A site that mixes exposed aromatic rings with positive charges asks two things of a binder: cover the greasy surfaces, and leave the polar groups with water or suitable partners. That is the problem posed by this OmpR/PhoB-type domain-containing protein from Enterococcus, where a helix and nearby loops set tyrosine and phenylalanine beside lysine and arginine.

The target sequence: MYNLAIYNAENYSMATSIKVSEFYFNDVEQLLSHLDNIHGVIIYTTNDEHQNNVLELILTIKRHCSLPIWVRNETEQPMSKNLNLELGVLGNLDATISNEEMFAMIENTLELLNPISDESISNNNSSNQLQLNSLNCSMKLPYKAEVCLTRLEYKMVSLLASRMNQAFTYEEIYKCVWSEDGESDNSIRKYRTSNLAFHIRNKLSHHGINPKILRTVRSIGYLLDSNIESSLVKEVMQYSS

The starting design, a 76-residue minibinder: SRLRRLIDRLKQLLEEEDAENAVSFLYYGAKDAGGNEDGEDEVVAFVLDELEISPDDEEVVDVLREIFRVYQAMQQ

This is the structural model for those sequences.
Amino acid sequence: MYNLAIYNAENYSMATSIKVSEFYFNDVEQLLSHLDNIHGVIIYTTNDEHQNNVLELILTIKRHCSLPIWVRNETEQPMSKNLNLELGVLGNLDATISNEEMFAMIENTLELLNPISDESISNNNSSNQLQLNSLNCSMKLPYKAEVCLTRLEYKMVSLLASRMNQAFTYEEIYKCVWSEDGESDNSIRKYRTSNLAFHIRNKLSHHGINPKILRTVRSIGYLLDSNIESSLVKEVMQYSS
Amino acid sequence: SRLRRLIDRLKQLLEEEDAENAVSFLYYGAKDAGGNEDGEDEVVAFVLDELEISPDDEEVVDVLREIFRVYQAMQQ
Repeated sequence: MYNLAIYNAENYSMATSIKVSEFYFNDVEQLLSHLDNIHGVIIYTTNDEHQNNVLELILTIKRHCSLPIWVRNETEQPMSKNLNLELGVLGNLDATISNEEMFAMIENTLELLNPISDESISNNNSSNQLQLNSLNCSMKLPYKAEVCLTRLEYKMVSLLASRMNQAFTYEEIYKCVWSEDGESDNSIRKYRTSNLAFHIRNKLSHHGINPKILRTVRSIGYLLDSNIESSLVKEVMQYSS
Repeated sequence: SRLRRLIDRLKQLLEEEDAENAVSFLYYGAKDAGGNEDGEDEVVAFVLDELEISPDDEEVVDVLREIFRVYQAMQQ
């Protein structure tokens, strides 16, 4: 699953691709703070008067990371096409290219630059499109803020995400997270594992994420449920009585 | 003892496995909380959430809080 940042778009455009998650930004500082979780950037521009802002953004992104960048211009024949390419933009996309063609081209490029192995596909085959970052111990769901986890919380989520919709036992989770041998009795392992799950659920709720995606399987352990609606906001809007 | 009576009451209110897990969670939760004033509310919320018990079930909530307080007192 690829995270695509869309900067300064006037119209919300939902790509139907199952491989790409779209994240909309209109603030440079917010975009920059999320670059670690982004695989590519599309910069929308309407005319020449925004060129200095676009060039500054391209240079700023290039100083922070090596992400593929595209510039989408809604007018024909943008004057800055060559300059964008000289700065290392992968492509200029004008009005002659439909949104469907644009996203297909971008998806193909992201797959080429970040190929998914069969083992990675198995782990990333979640319908919740969960992204994990081991560098800052965080998890990311589409359209949700990044959730910062403690090291232990991250280990548990990472283990559960390796096998979505399939339960791990209390013993399997405990051994992975605490790396301790079986001198502990079953009661302490259950307690520690359940308490960790509770703290993860609280963090999910605080970020507007349905905490039931971390599901208790009675007498067995836990799983991450990819079939449950992940957004508390959607539930509230549907319920709005 | 008071603790035994409270645990027996909890076993009447919950299925056996749930009551056993609740008692264990309250014991270890009280130990971890030490003397923290927020510990009772946090540990009881944890037990209710993990066992899918409604916080509106006042009788169960009251028994859980009483057991926690007994375990907390045992630790000085």

Every structure and binding effect here is inferred by computation, not observed in an experiment. The binder meets the target mainly through its second and third helices. Edits always change the binder, and each design is compared with the baseline, the best design so far.

## Phe46Met

Phe46, on the binder's third helix, rests against the target's Tyr191, Ser194, Asn195 and Phe198. Is Phe46Met worth synthesizing for tighter binding?

Probably not: predicted binding looks unchanged, so the baseline stays. Methionine keeps all those partners except Ser194, suggesting that a flexible hydrophobic chain can stand in for the ring.

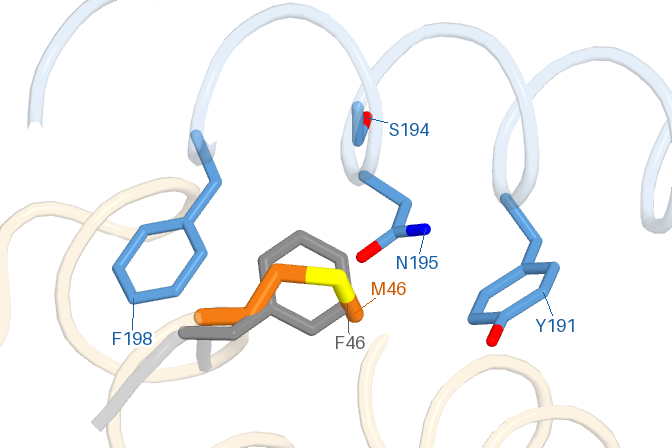
Phe46Met, with the old side chain gray, the new one orange, and the target's Tyr191, Ser194, Asn195 and Phe198 blue. Each close-up shows one of several predicted models, with close polar atoms joined by dashes; only those that persist from model to model count as bonds in the text.

## Glu17Phe, Phe46Tyr and Glu50Pro

Glu17 hydrogen-bonds to the target's Ser219. Glu50, a turn along from Phe46, bonds to the target's Ser194 and Tyr222 and pairs with Arg201. Would Glu17Phe, Phe46Tyr and Glu50Pro be expected to raise or lower binding?

Lower it, most likely by a lot, and no reliable bound structure emerges. Proline disrupts helices, making it a suspect, though the edits cannot be separated.

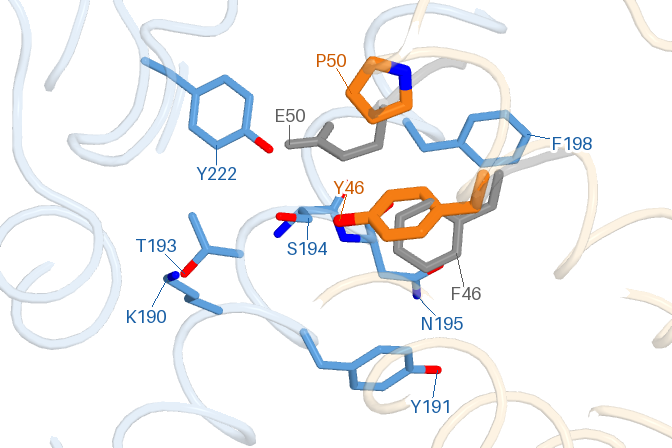
Phe46Tyr and Glu50Pro, laid onto the baseline's pose near the target's Tyr191, Ser194, Phe198 and Tyr222.

## Tyr28Ile and Gly29Glu

On the second helix, Tyr28 covers the target's Ser187, Ile188 and Tyr191, while Gly29 just grazes Tyr191. Is binding lost or gained with Tyr28Ile and Gly29Glu?

Predicted binding declines steeply, and the binder's placement becomes uncertain. Removing a broad ring could be responsible, as could crowding a charge into glycine's small space.

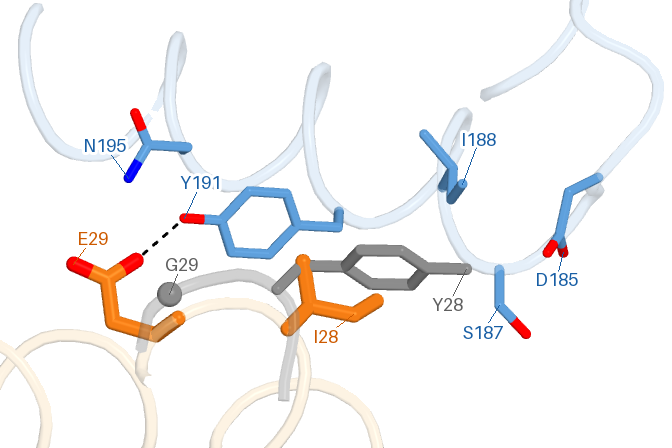
Tyr28Ile and Gly29Glu beside the target's Ser187, Ile188 and Tyr191.

## Asp18Tyr

Asp18, early in the second helix, forms a salt bridge with the target's Arg218. What does Asp18Tyr do to the interaction?

Nothing notable: the modelled interaction holds, and Asp18 stays. The tyrosine lies against Arg218, so ring packing may make up for the missing charge pair.

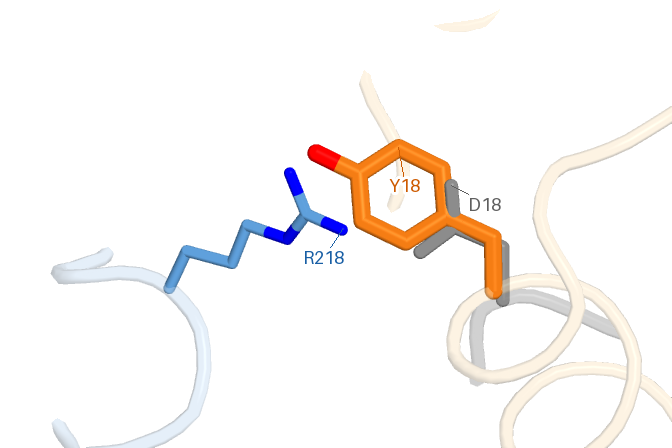
Asp18Tyr beside the target's Arg218.

## Asp18Glu, Phe25Ile and Asp32Tyr

Along the helix from Asp18 and its salt bridge, Phe25 nestles among the target's Lys190, Tyr191 and Ser194, and Asp32 hydrogen-bonds to Tyr191. How do Asp18Glu, Phe25Ile and Asp32Tyr affect the thermodynamic favorability of binding?

It is predicted to drop sharply, with no dependable pose. Two edits alter partners of the target's Tyr191, so a poorer fit around that ring is plausible.

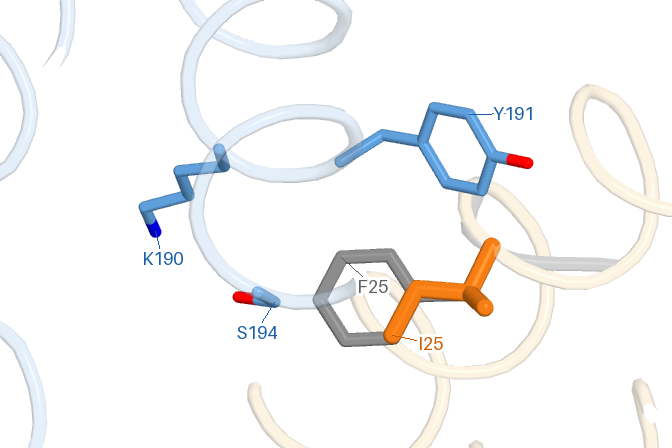
Phe25Ile, laid onto the baseline's pose near the target's Lys190, Tyr191 and Ser194.

## Glu17Asn, Asp18Ser and Phe25Leu

Glu17 and Asp18 hold the target's loop at Ser219 and Arg218, while Phe25 sits against its helix. Is a design with Glu17Asn, Asp18Ser and Phe25Leu worth making?

No, it is expected to bind worse, and its docking is unresolved. Losing two acids near an arginine may contribute, as may losing the flat ring.

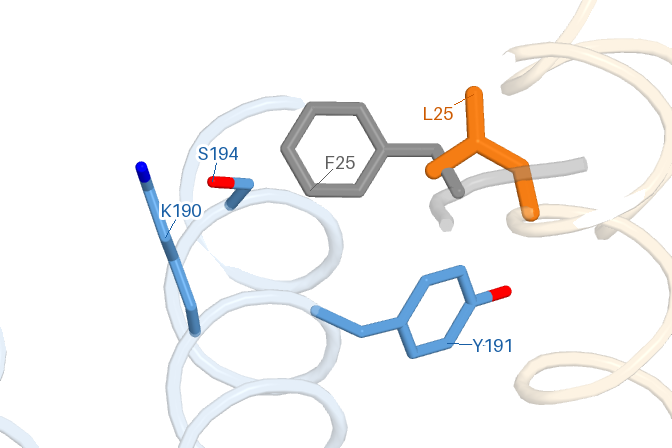
Phe25Leu among the target's Lys190, Tyr191 and Ser194.

## Glu42Asp

Glu42, on the third helix, only brushes the target's Phe198 and His199. Should Glu42Asp raise or lower binding relative to the baseline?

Lower it, the prediction says. Aspartate still skims Phe198 but no longer reaches His199. Length may matter here, though such faint contacts explain little.

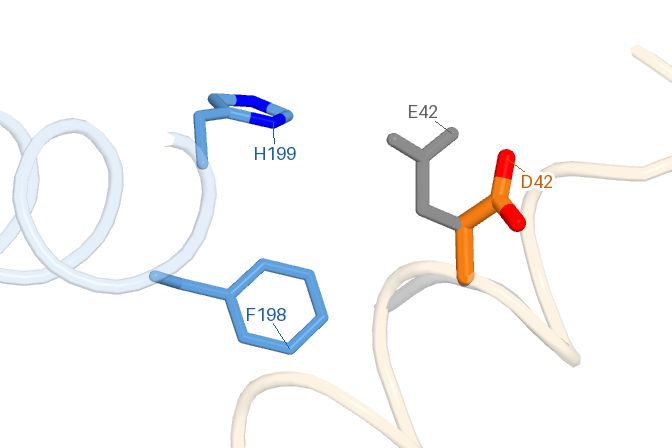
Glu42Asp near the target's Phe198 and His199.

## Asn21Asp

Asn21, on the second helix, hydrogen-bonds to the target's Lys190. Is binding lost or gained with Asn21Asp?

Predicted binding is gained, and this design becomes the baseline. Asp21 settles against Lys190 in a salt bridge. Adding a complementary charge with almost no change in shape probably explains the gain, even though the binder's Glu15 loses its bridge to the target's Arg218.

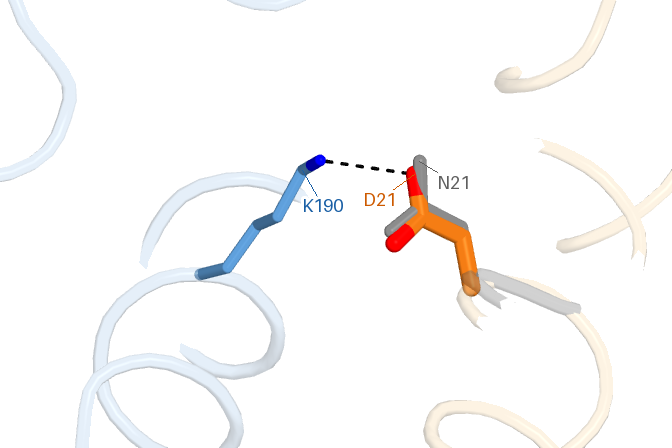
Asn21Asp beside the target's Lys190.

## Asp21Ser, Phe46Tyr and Glu50Lys

Asp21 now pairs with the target's Lys190, Phe46 spans its Tyr191 and Phe198, and Glu50 bonds to its Ser194 and Tyr222. What do Asp21Ser, Phe46Tyr and Glu50Lys do to the interaction?

They loosen it greatly in the model, leaving no trustworthy pose. Removing two acids and adding a lysine probably suits this positive surface badly, and the extra hydroxyl at 46 may also interfere.

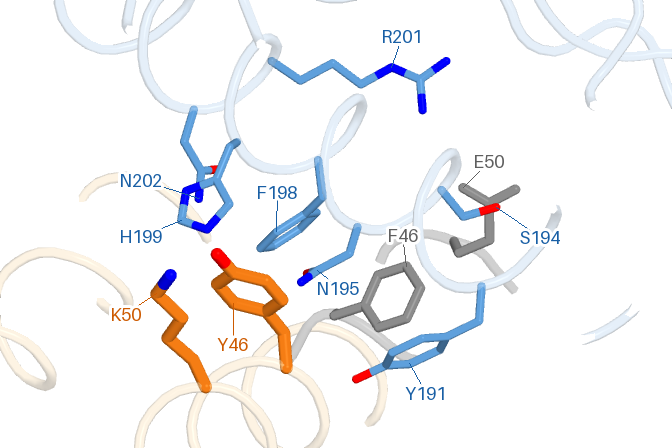
Phe46Tyr and Glu50Lys near the target's Tyr191, Ser194, Phe198 and Arg201.

## Glu42Tyr, Phe46Met and Glu52Asp

Glu42 hardly reaches the target's Phe198, Phe46 leans on that same ring, and Glu52, in a loop, has no lasting partner. How does the favorability of binding respond to Glu42Tyr, Phe46Met and Glu52Asp?

It is computed to rise, and all three edits enter the baseline. Tyr42 lies against the target's Phe198 and hydrogen-bonds to Asn195 and His199, while binder residues Glu50 and Leu51 pick up contacts with its Arg218. Tyr42 is the likeliest contributor, since Met46 alone looks neutral and Asp52 makes no steady contact, but it is not tested separately.

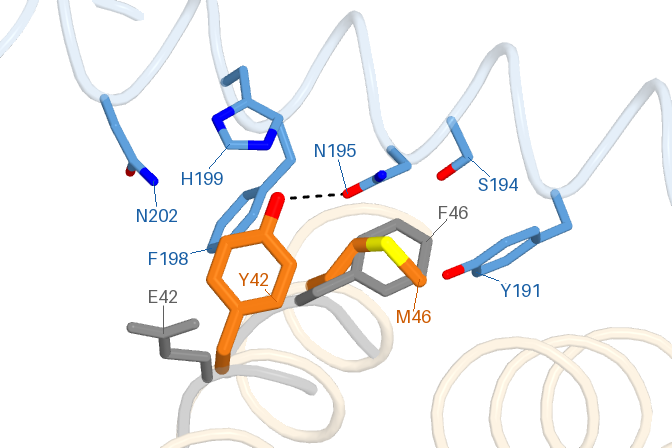
Glu42Tyr and Phe46Met with the target's Tyr191, Asn195, Phe198 and His199.

## Phe25Ile and Tyr28Met

Phe25 and Tyr28 both press on the target's Tyr191, and Tyr28 now also bonds to its Asp185. Would Phe25Ile with Tyr28Met merit synthesis?

No, predicted binding is far worse. Both replacements still touch Tyr191, but Ile25 gives up the target's Lys190 and Ser194, and Met28 its Asp185 and Ser187. Hydrophobicity alone seems unable to replace this pair of rings.

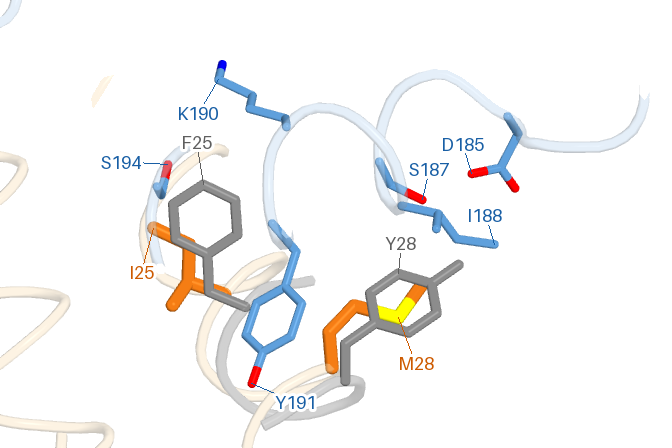
Phe25Ile and Tyr28Met with the target's Asp185, Ser187, Ile188, Lys190, Tyr191 and Ser194.

## Ser24Gln, Phe25Tyr and Glu50Val

Ser24 grazes the target's Ser187, and Phe25 meets its Lys190, Tyr191 and Ser194. Glu50 bonds to the target's Tyr170, Ser194 and Tyr222 and pairs with Arg218. Would Ser24Gln, Phe25Tyr and Glu50Val raise or lower predicted binding?

Lower it, most likely. Gln24 remains peripheral, Tyr25 adds a hydrogen bond to Ser194, and Val50 keeps only the packing there. The new bond apparently cannot offset losses that extend to the binder's Asp21, Met46 and Leu51, but no single edit can be blamed.

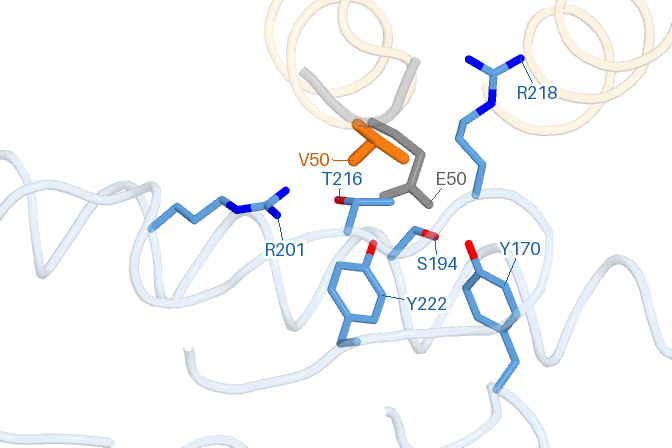
Glu50Val among the target's Tyr170, Ser194, Arg218 and Tyr222.

## Ser24Arg

Ser24, on the second helix, makes only glancing contact with the target's Ser187. Is binding lost or gained with Ser24Arg?

Modelled binding falls heavily. Arg24 scarcely touches Ser187 either, and Glu50 stops resting on the target's Tyr222, which hardly explains so large a drop. Bulk or repulsion from the target's Lys190 might be involved.

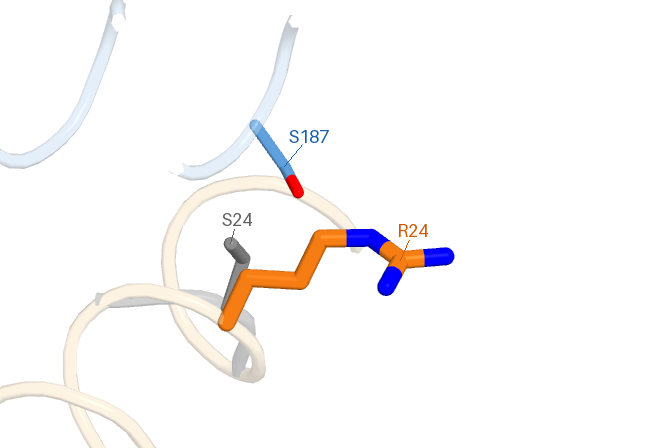
Ser24Arg near the target's Ser187.

## Asp49Asn and Glu50Val

Late in the third helix, Asp49 touches the target's Phe198 and pairs with its Arg201, while Glu50 holds its Tyr170, Ser194, Arg218 and Tyr222. What do Asp49Asn and Glu50Val do to the interaction?

They are predicted to tighten it, and both join the baseline. Asn49 keeps Phe198 and hydrogen-bonds to Arg201. Val50 rests on Ser194, and its backbone bonds to the target's Thr216. Several salt bridges vanish, so the contacts do not fully explain the gain; perhaps neutral residues cost less to pull out of water. Valine also appears in an earlier design with weaker predicted binding, so its companions matter.

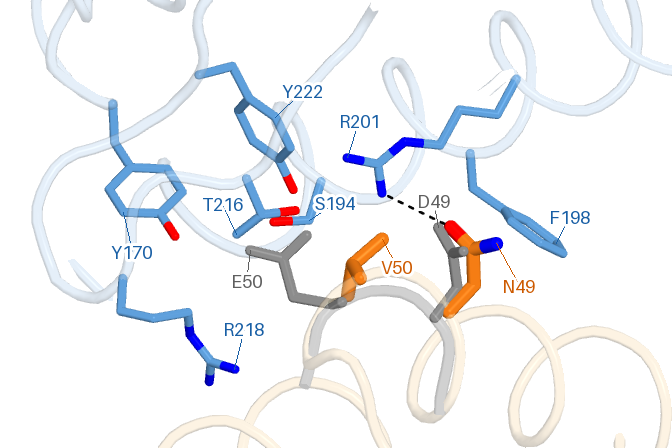
Asp49Asn and Glu50Val with the target's Ser194, Phe198, Arg201 and Thr216.

## Ser24Thr, Tyr28Asn and Val50Phe

Ser24 skims the target's Ser187, Tyr28 engages its Asp185, Ser187, Ile188 and Tyr191, and Val50 meets its Ser194 and Thr216. How do Ser24Thr, Tyr28Asn and Val50Phe affect the favorability of binding?

It goes down in the prediction. Thr24 settles onto Ser187 and Phe50 spreads to the target's Tyr170 and Arg218, but the backbone bond to Thr216 disappears and Asn28 retains only Tyr191. Those losses may outweigh the added packing.

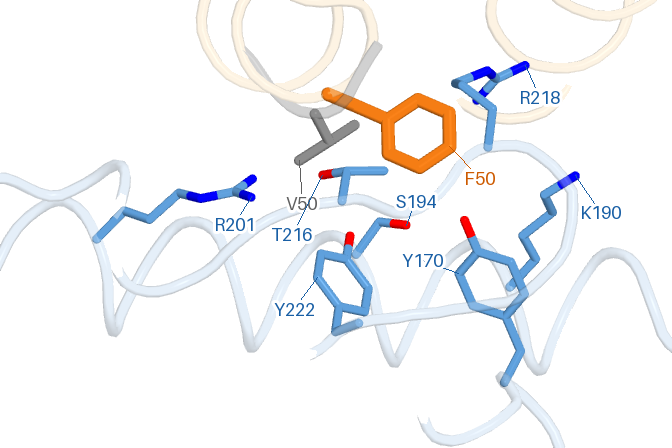
Val50Phe among the target's Tyr170, Ser194, Thr216 and Arg218.

## What the target asks for

The best design carries Asn21Asp, Glu42Tyr, Phe46Met, Asp49Asn, Glu50Val and Glu52Asp. It is predicted to bind far better than the starting design, with a confidently modelled interface.

Its sequence: SRLRRLIDRLKQLLEEEDAEDAVSFLYYGAKDAGGNEDGEDYVVAMVLNVLDISPDDEEVVDVLREIFRVYQAMQQ

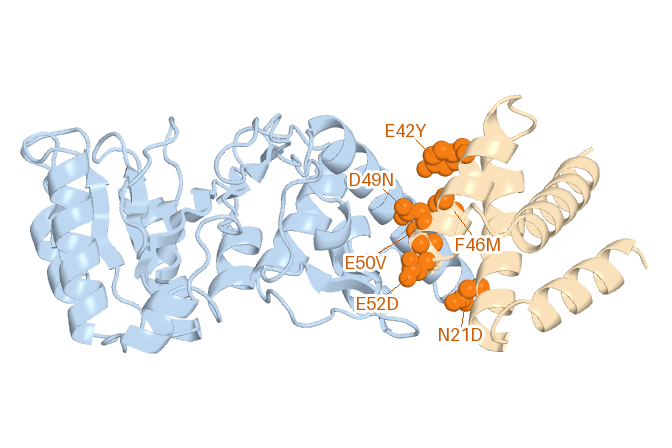
The final complex, with the target pale blue, the binder pale orange and the changed side chains as orange spheres.

On the binder's second helix, the predictions favor aromatic rings flanked by acids. Phe25 and Tyr28 cover the region around the target's Tyr191, and Asp32 hydrogen-bonds to that tyrosine. Asp21, the only edit to help in isolation, pairs with the target's Lys190. Glu17 and Asp18 hold the target's Ser219 and Arg218, though tyrosine also serves at 18.

On the third helix, they favor Tyr42 reaching the target's Asn195, Phe198 and His199, a hydrophobic methionine or phenylalanine at 46, and neutral Asn49 together with compact Val50.

They argue against arginine at 24 and aspartate at 42. With less certainty, because the evidence comes from combined edits, they also discourage proline or lysine at 50 and giving up the rings at 25 and 28.